User: The target is a phage transcriptional regulator from Alteromonadales.

Target sequence: MSATNSIVNYEKGAMKIIRNKQTYSARLLKLEEVLNLLSISKAYHFALLNEESKSFDPAYPKQISIGIRAVRYSEKELLEWIEIKKSGGRA

Starting binder: SKSLSKKEQAIIAKELAYMHKLYKEQEDGGFDQEIYNRAYKIFKKAIPNGSEALVLEFIDKMFEVFEKNPKESSEKAAQMALKVLVDIKANQ

Folding the sequences together gives this model.
């Protein structure tokens, strides 16, 4: 399967990327988007990342620094984590 | 459980004010992990036998205070967050 199906079109002053499944794997989410995706609170999110917390989960995606004051989260890693929880958490 | 002394409350309020300054200075969550880590330590000092549910309650309410008061003075926002902690401890 070719990964080169993306086409850039500049005709209306906007870059347009013709979608394929690889575009979604590159998305970086803001925290609010993560909380909405998982339906969890902000404190619980950071508890999953905190080794001192009873909620700590070493498989939970770590933040990505994109600047001194700004972080993002990989959508791909979050979706993979969701699949792990769906497989192990249905007991 | 014992209530927090006035001296303990003053120390905690200074830390909460610093955390509110960090909250105001971040763009998109760049300091949220540091703010969480500090709030966790504050809670464990104040309520060392508190359940995981209670520490998360405090931290979520503290972030809510900061989120609803982004332009408030840090000292005033800290007093609002301190009241949350004091109320939780009083119910222990």
């Amino acid at each position: 399967m070719s990964a080169t199906n993306s086409i850039v079109n500049y005709e209306k002053g906007a870059m347009k990327i013709i979608r394929n499944k690889q575009t979604y794997s590159a998305r970086l989410l803001k925290l609010e988007e993560v909380l909405n995706l998982l339906s969890i609170s902000k404190a619980y999110h950071f508890a999953l990342l905190n080794e001192e917390s009873k909620s700590f989960d070493p498989a939970y995606p770590k933040q990505i620094s994109i600047g001194i004051r700004a972080v993002r989260y990989s959508e791909k890693e979050l979706l993979e984590w969701i699949e792990i929880k769906k497989s192990g958490g249905r007991a | 459980s014992k209530s927090l002394s006035k001296k303990e409350q003053a120390i905690i309020a200074k830390e909460l004010a610093y955390m509110h300054k960090l909250y105001k200075e971040q763009e998109d969550g760049g300091f949220d992990q540091e703010i969480y880590n500090r709030a966790y330590k504050i809670f464990k000092k104040a309520i060392p036998n508190g359940s995981e549910a209670l520490v998360l309650e405090f931290i979520d309410k503290m972030f809510e205070v900061f989120e609803k008061n982004p332009k408030e003075s840090s000292e005033k926002a800290a007093q609002m967050a301190l009241k949350v902690l004091v109320d939780i401890k009083a119910n222990q």

All structures and binding outcomes discussed here are computed predictions, not measurements.

The binder's loop residue D28 forms salt bridges with the target's K30 and R72, touches A70, and makes backbone hydrogen bonds with R69 and V71. What happens to binding with D28V?

Reply: Predicted binding gets weaker. Valine keeps only the backbone bond to R69, and a new salt bridge from binder K41 to target E52 does not compensate. This positively charged patch probably needs an acidic partner.

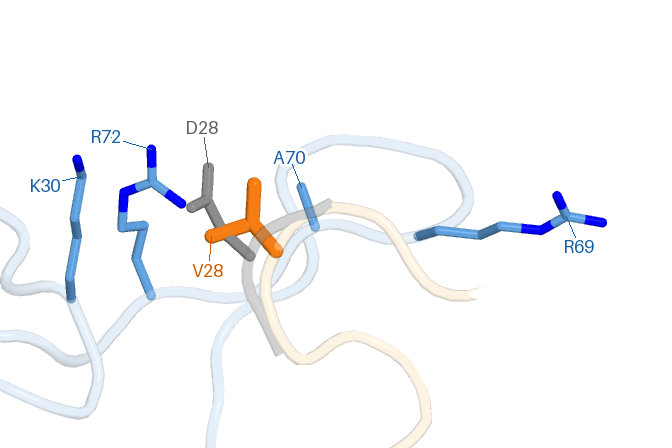
D28V near target K30, R69, A70 and R72, with the old side chain gray, the new one orange and target residues blue. Throughout, dashed lines are the polar contacts of just the one model drawn; only those that persist from model to model count as bonds in the text.

User: In the same loop, G29 only grazes the target's R69 and V71. Does G29N compromise binding relative to the starting design?

Reply: No, it is a large predicted improvement, and G29N is carried forward. Asparagine rests against target L31, while binder D32 settles against target K42 and binder Q33 hydrogen-bonds to target Q63. Replacing flexible glycine may steady the loop and help seat the following helix.

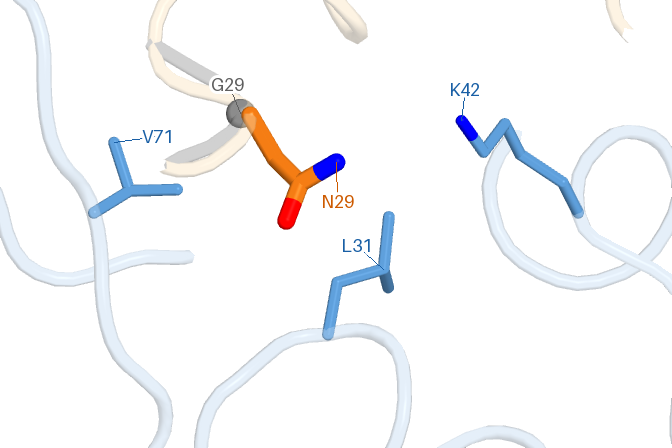
G29N with target L31, K42 and V71.

User: N37, in the binder's second helix, has no lasting contact with the target. Is N37Y enhancing, neutral or detrimental?

Reply: Enhancing for predicted affinity, so it joins G29N in the best design so far. Tyrosine hydrogen-bonds to the backbone of target L49 and lies against N50, though binder E25 loses a backbone hydrogen bond to target R69. The longer side chain apparently spans a gap that asparagine cannot.

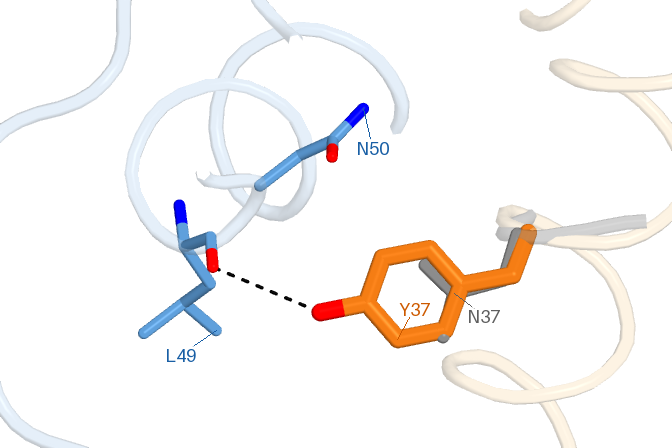
N37Y with target L49 and N50.

User: One turn along, binder Y40 lies against the target's E52 and hydrogen-bonds to its backbone. Verdict on Y40S?

Reply: Neutral in the predictions, so Y40 stays. Serine merely brushes target N50, and binder Y37 loses its bond to L49. The contacts do not explain why these losses cost so little.

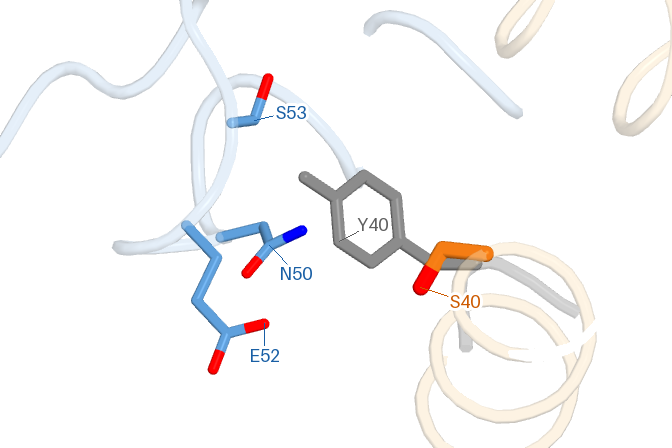
Y40S with target N50, E52 and S53.

User: D32, early in that helix, touches the target's F46 and K42 and forms a salt bridge with the lysine. What if we go with D32Y?

Reply: Modelled binding is roughly unchanged, and D32 remains. Tyrosine gives up the salt bridge but lies against target L31, K42 and F46. The binder's loop contacts also shift, with E27 gaining a salt bridge to target R69. Added nonpolar contact may offset the lost charge pair.

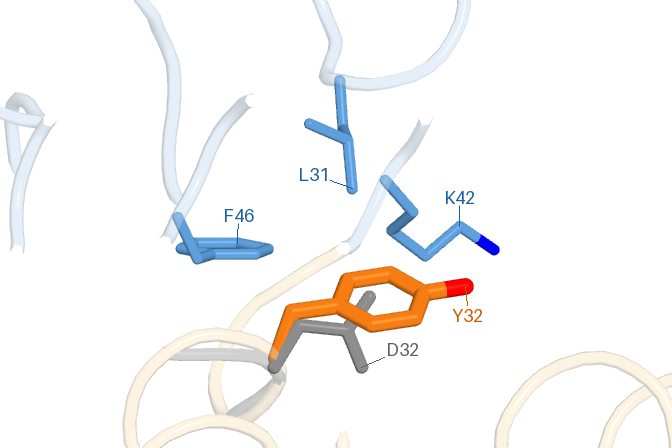
D32Y with target L31, K42 and F46.

User: I59, in the binder's third helix, sits against target A43. Does I59V compromise binding relative to the best design so far?

Reply: No, the mutant is predicted to match it, and I59 is retained. Valine still reaches A43, although binder D28 loses its backbone bond to target V71. Isoleucine's extra carbon seems dispensable.

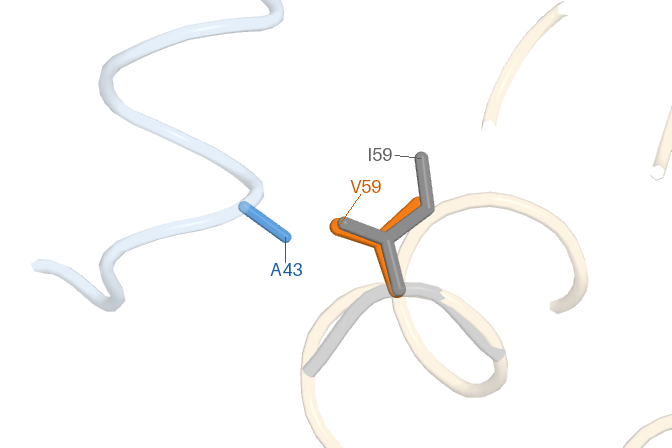
I59V with target A43.

User: Binder F31, near the start of the second helix, leans on target R69. How would you classify F31G?

Reply: Detrimental to computed affinity, so F31 stays. Glycine hardly reaches R69. Despite some gains elsewhere, the binder's loop loosens: E27 loses side-chain contact with R69, and D28 loses its bond to target V71. The ring probably supports the arginine, and glycine may also destabilize the helix.

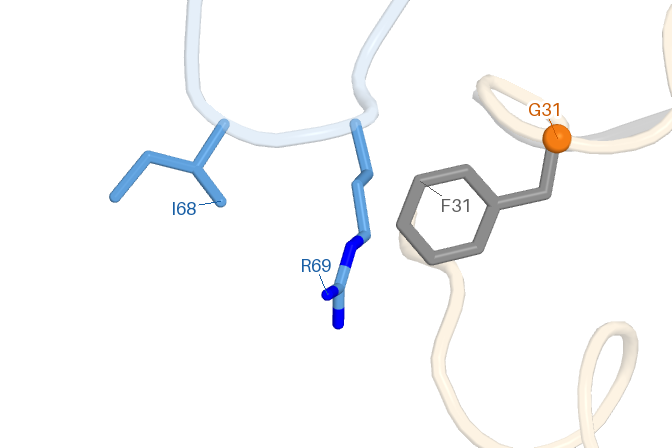
F31G with target I68 and R69.

User: E25, at the end of the binder's first helix, makes only glancing contact with target R69. Verdict on E25P?

Reply: Predicted to be detrimental, and it is dropped. Proline has no stable target contact, binder E27 loses its backbone bond to R69, and binder D28 loses its salt bridge to target K30. Proline's constrained backbone likely distorts the entry into the loop.

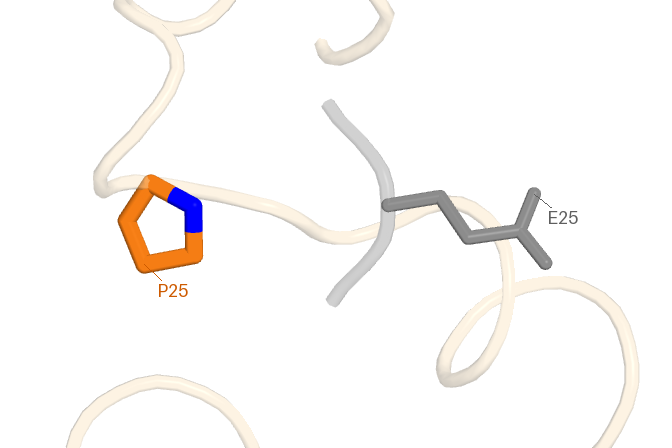
E25P, with the old binder overlaid on the new pose and no target residue close enough to draw.

User: In the third helix, binder D60 touches target A43 and hydrogen-bonds to its backbone and to S41. What does D60I do to binding?

Reply: It weakens in the model, so D60 is kept. Isoleucine touches S41 and A43 but makes neither hydrogen bond, and binder Y37 loses its bond to target L49. A target helix begins here, and its exposed backbone NH groups probably want an acceptor, which a hydrocarbon cannot supply.

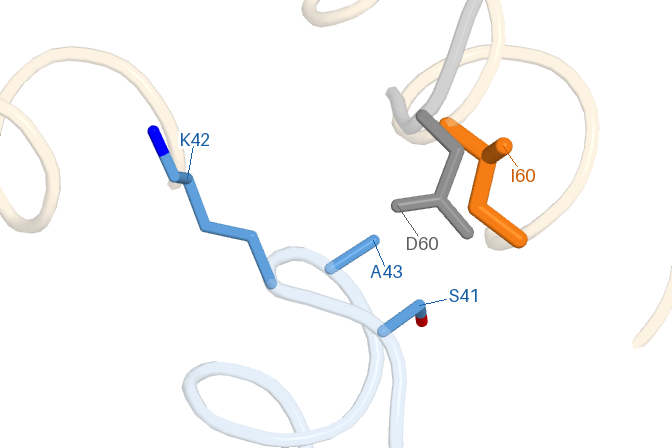
D60I with target S41, K42 and A43.

User: Does D60E, at that same site beside target S41 and A43, compromise binding?

Reply: Yes, predicted binding suffers, and aspartate stays. Glutamate still bonds to S41 and touches A43, but misses the A43 backbone, while binder D28 loses its bond to target V71. Both substitutions give up the bond to A43, suggesting that aspartate's exact reach matters and charge alone is insufficient.

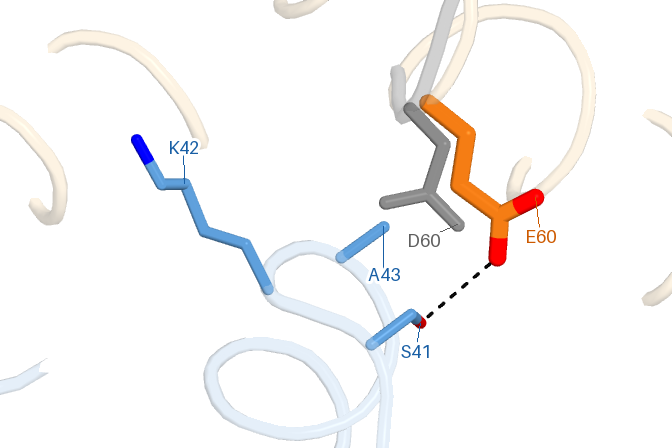
D60E with target S41, K42 and A43.

User: The binder's own E52, in its third helix, hydrogen-bonds to target S53 and S55. Is E52N enhancing, neutral or detrimental?

Reply: Neutral for expected affinity, and it is not adopted. Asparagine holds on to S55 but lets go of S53. Neither the negative charge nor the S53 bond appears essential.

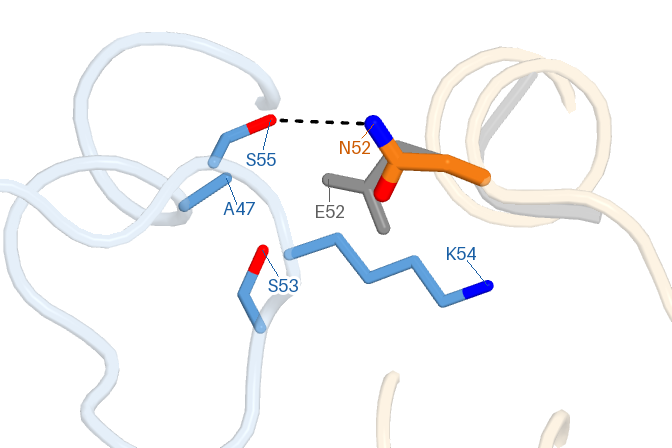
Binder E52N with target A47, S53, K54 and S55.

User: Back to binder E25, which skims target R69. Verdict on E25Q?

Reply: Neutral by prediction, so E25 remains. Glutamine skims R69 in much the same way. This supports the idea that proline's penalty comes from its backbone rather than from the missing charge.

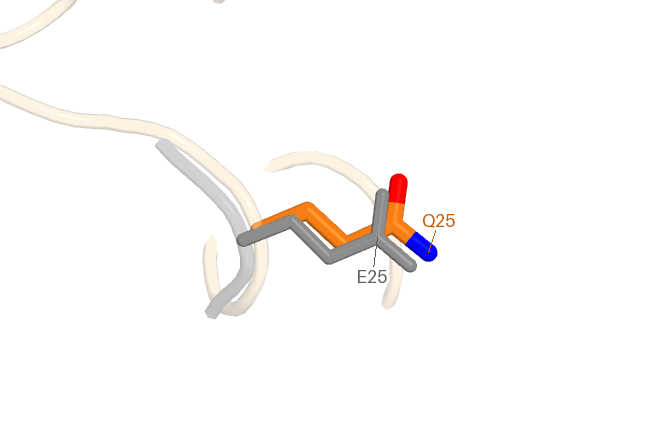
E25Q, with no target residue near enough to be shown.

User: What happens if E52D shortens the binder side chain that bonds to target S53 and S55?

Reply: Very little changes in predicted binding, and glutamate stays. Aspartate loses both serine bonds and touches target K54 instead. Together with E52N, this suggests that those bonds contribute little, perhaps because water competes for them.

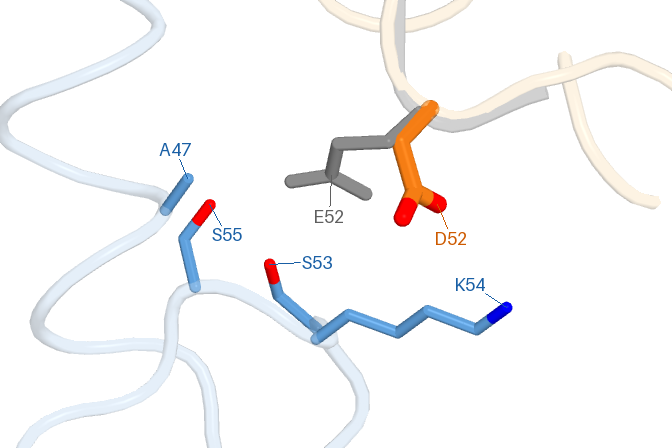
Binder E52D with target A47, S53, K54 and S55.

User: Y23, in the binder's first helix, just brushes target K42. Does Y23W compromise binding?

Reply: No, it is computed to be on a par with the best design so far, which keeps Y23. Tryptophan finds no persistent target contact, and binder D28 slips from target A70 and V71. The position seems too peripheral for a larger ring to help.

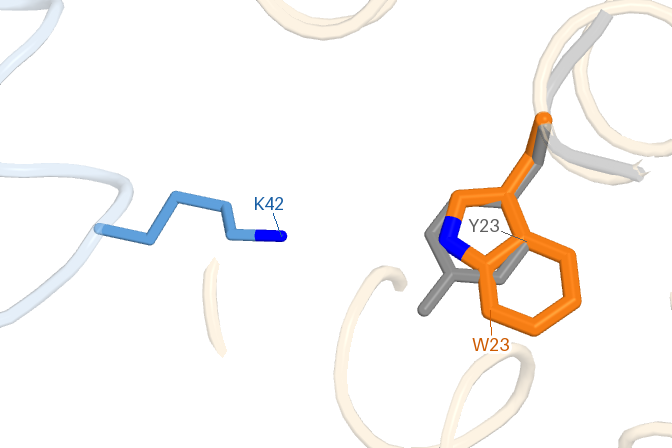
Y23W with target K42.

User: F63, in the binder's third helix, rests against target K42. How would you classify F63L?

Reply: Detrimental to modelled affinity, so F63 stays. Leucine still touches K42, but binder D32 no longer nestles against that lysine, and a backbone bond gained between binder D28 and target R69 does not make up for it. The broad aromatic face may hold the lysine in place better.

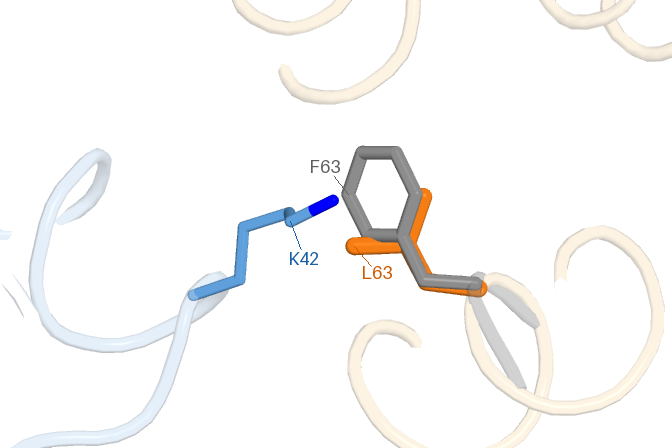
F63L with target K42.

User: The binder's loop residue E27 lies along target R69, and their backbones share a hydrogen bond. Verdict on E27V?

Reply: Neutral in the model, and it is not carried forward. Valine keeps the backbone bond and touches target A70 instead. Binder D28 loses its salt bridge to target K30, while binder Y36 and Y40 gain contact with target A43 and S53, respectively. The backbone bond probably matters more here than the side chain.

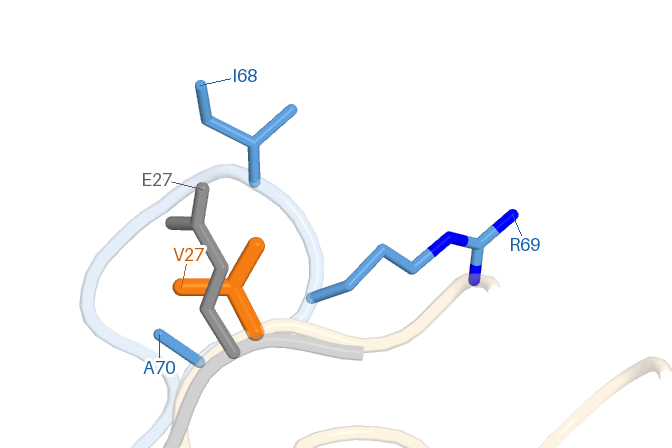
E27V with target I68, R69 and A70.

User: Which design is best overall, and what does this target want from a binder?

Reply: The best combines G29N and N37Y. It is predicted to bind far better than the starting design, with a confidently modelled interface.

Final binder: SKSLSKKEQAIIAKELAYMHKLYKEQEDNGFDQEIYYRAYKIFKKAIPNGSEALVLEFIDKMFEVFEKNPKESSEKAAQMALKVLVDIKANQ

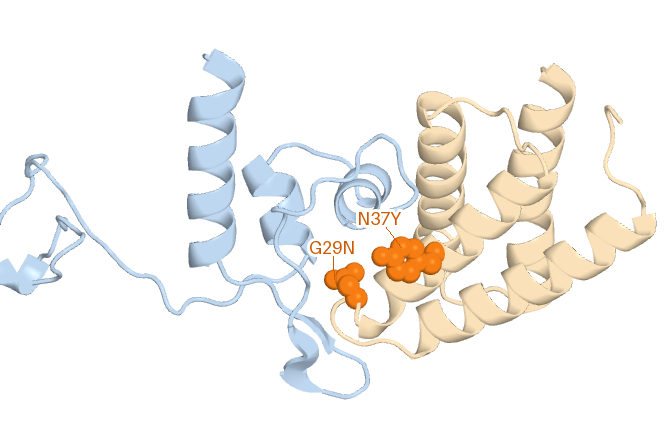
The final complex, with the target pale blue, the binder pale orange and the side chains that differ from the start as orange spheres.

The predictions favor a binder loop that pairs its backbone with target R69 and V71, with acidic D28 facing target K30 and R72. Asparagine at binder position 29, against target L31, brings the largest gain.

On the binder's helices, they favor aromatic rings at F31 and F63, against target R69 and K42, and tyrosine at 37 to reach target L49 and N50. Binder D60 supplies a short hydrogen-bond acceptor for target S41 and the A43 backbone. Binder Q33, Y36 and L56 cover the target helix from A43 to A47, though their importance is untested.

Binder positions 23, 27, 32, 40, 52 and 59 tolerate the substitutions tried, without predicted gain, and 25 accepts glutamine. The predictions argue against proline at 25, replacing the charge at 28 with valine, removing the rings at 31 or 63, and a longer or nonpolar side chain at 60.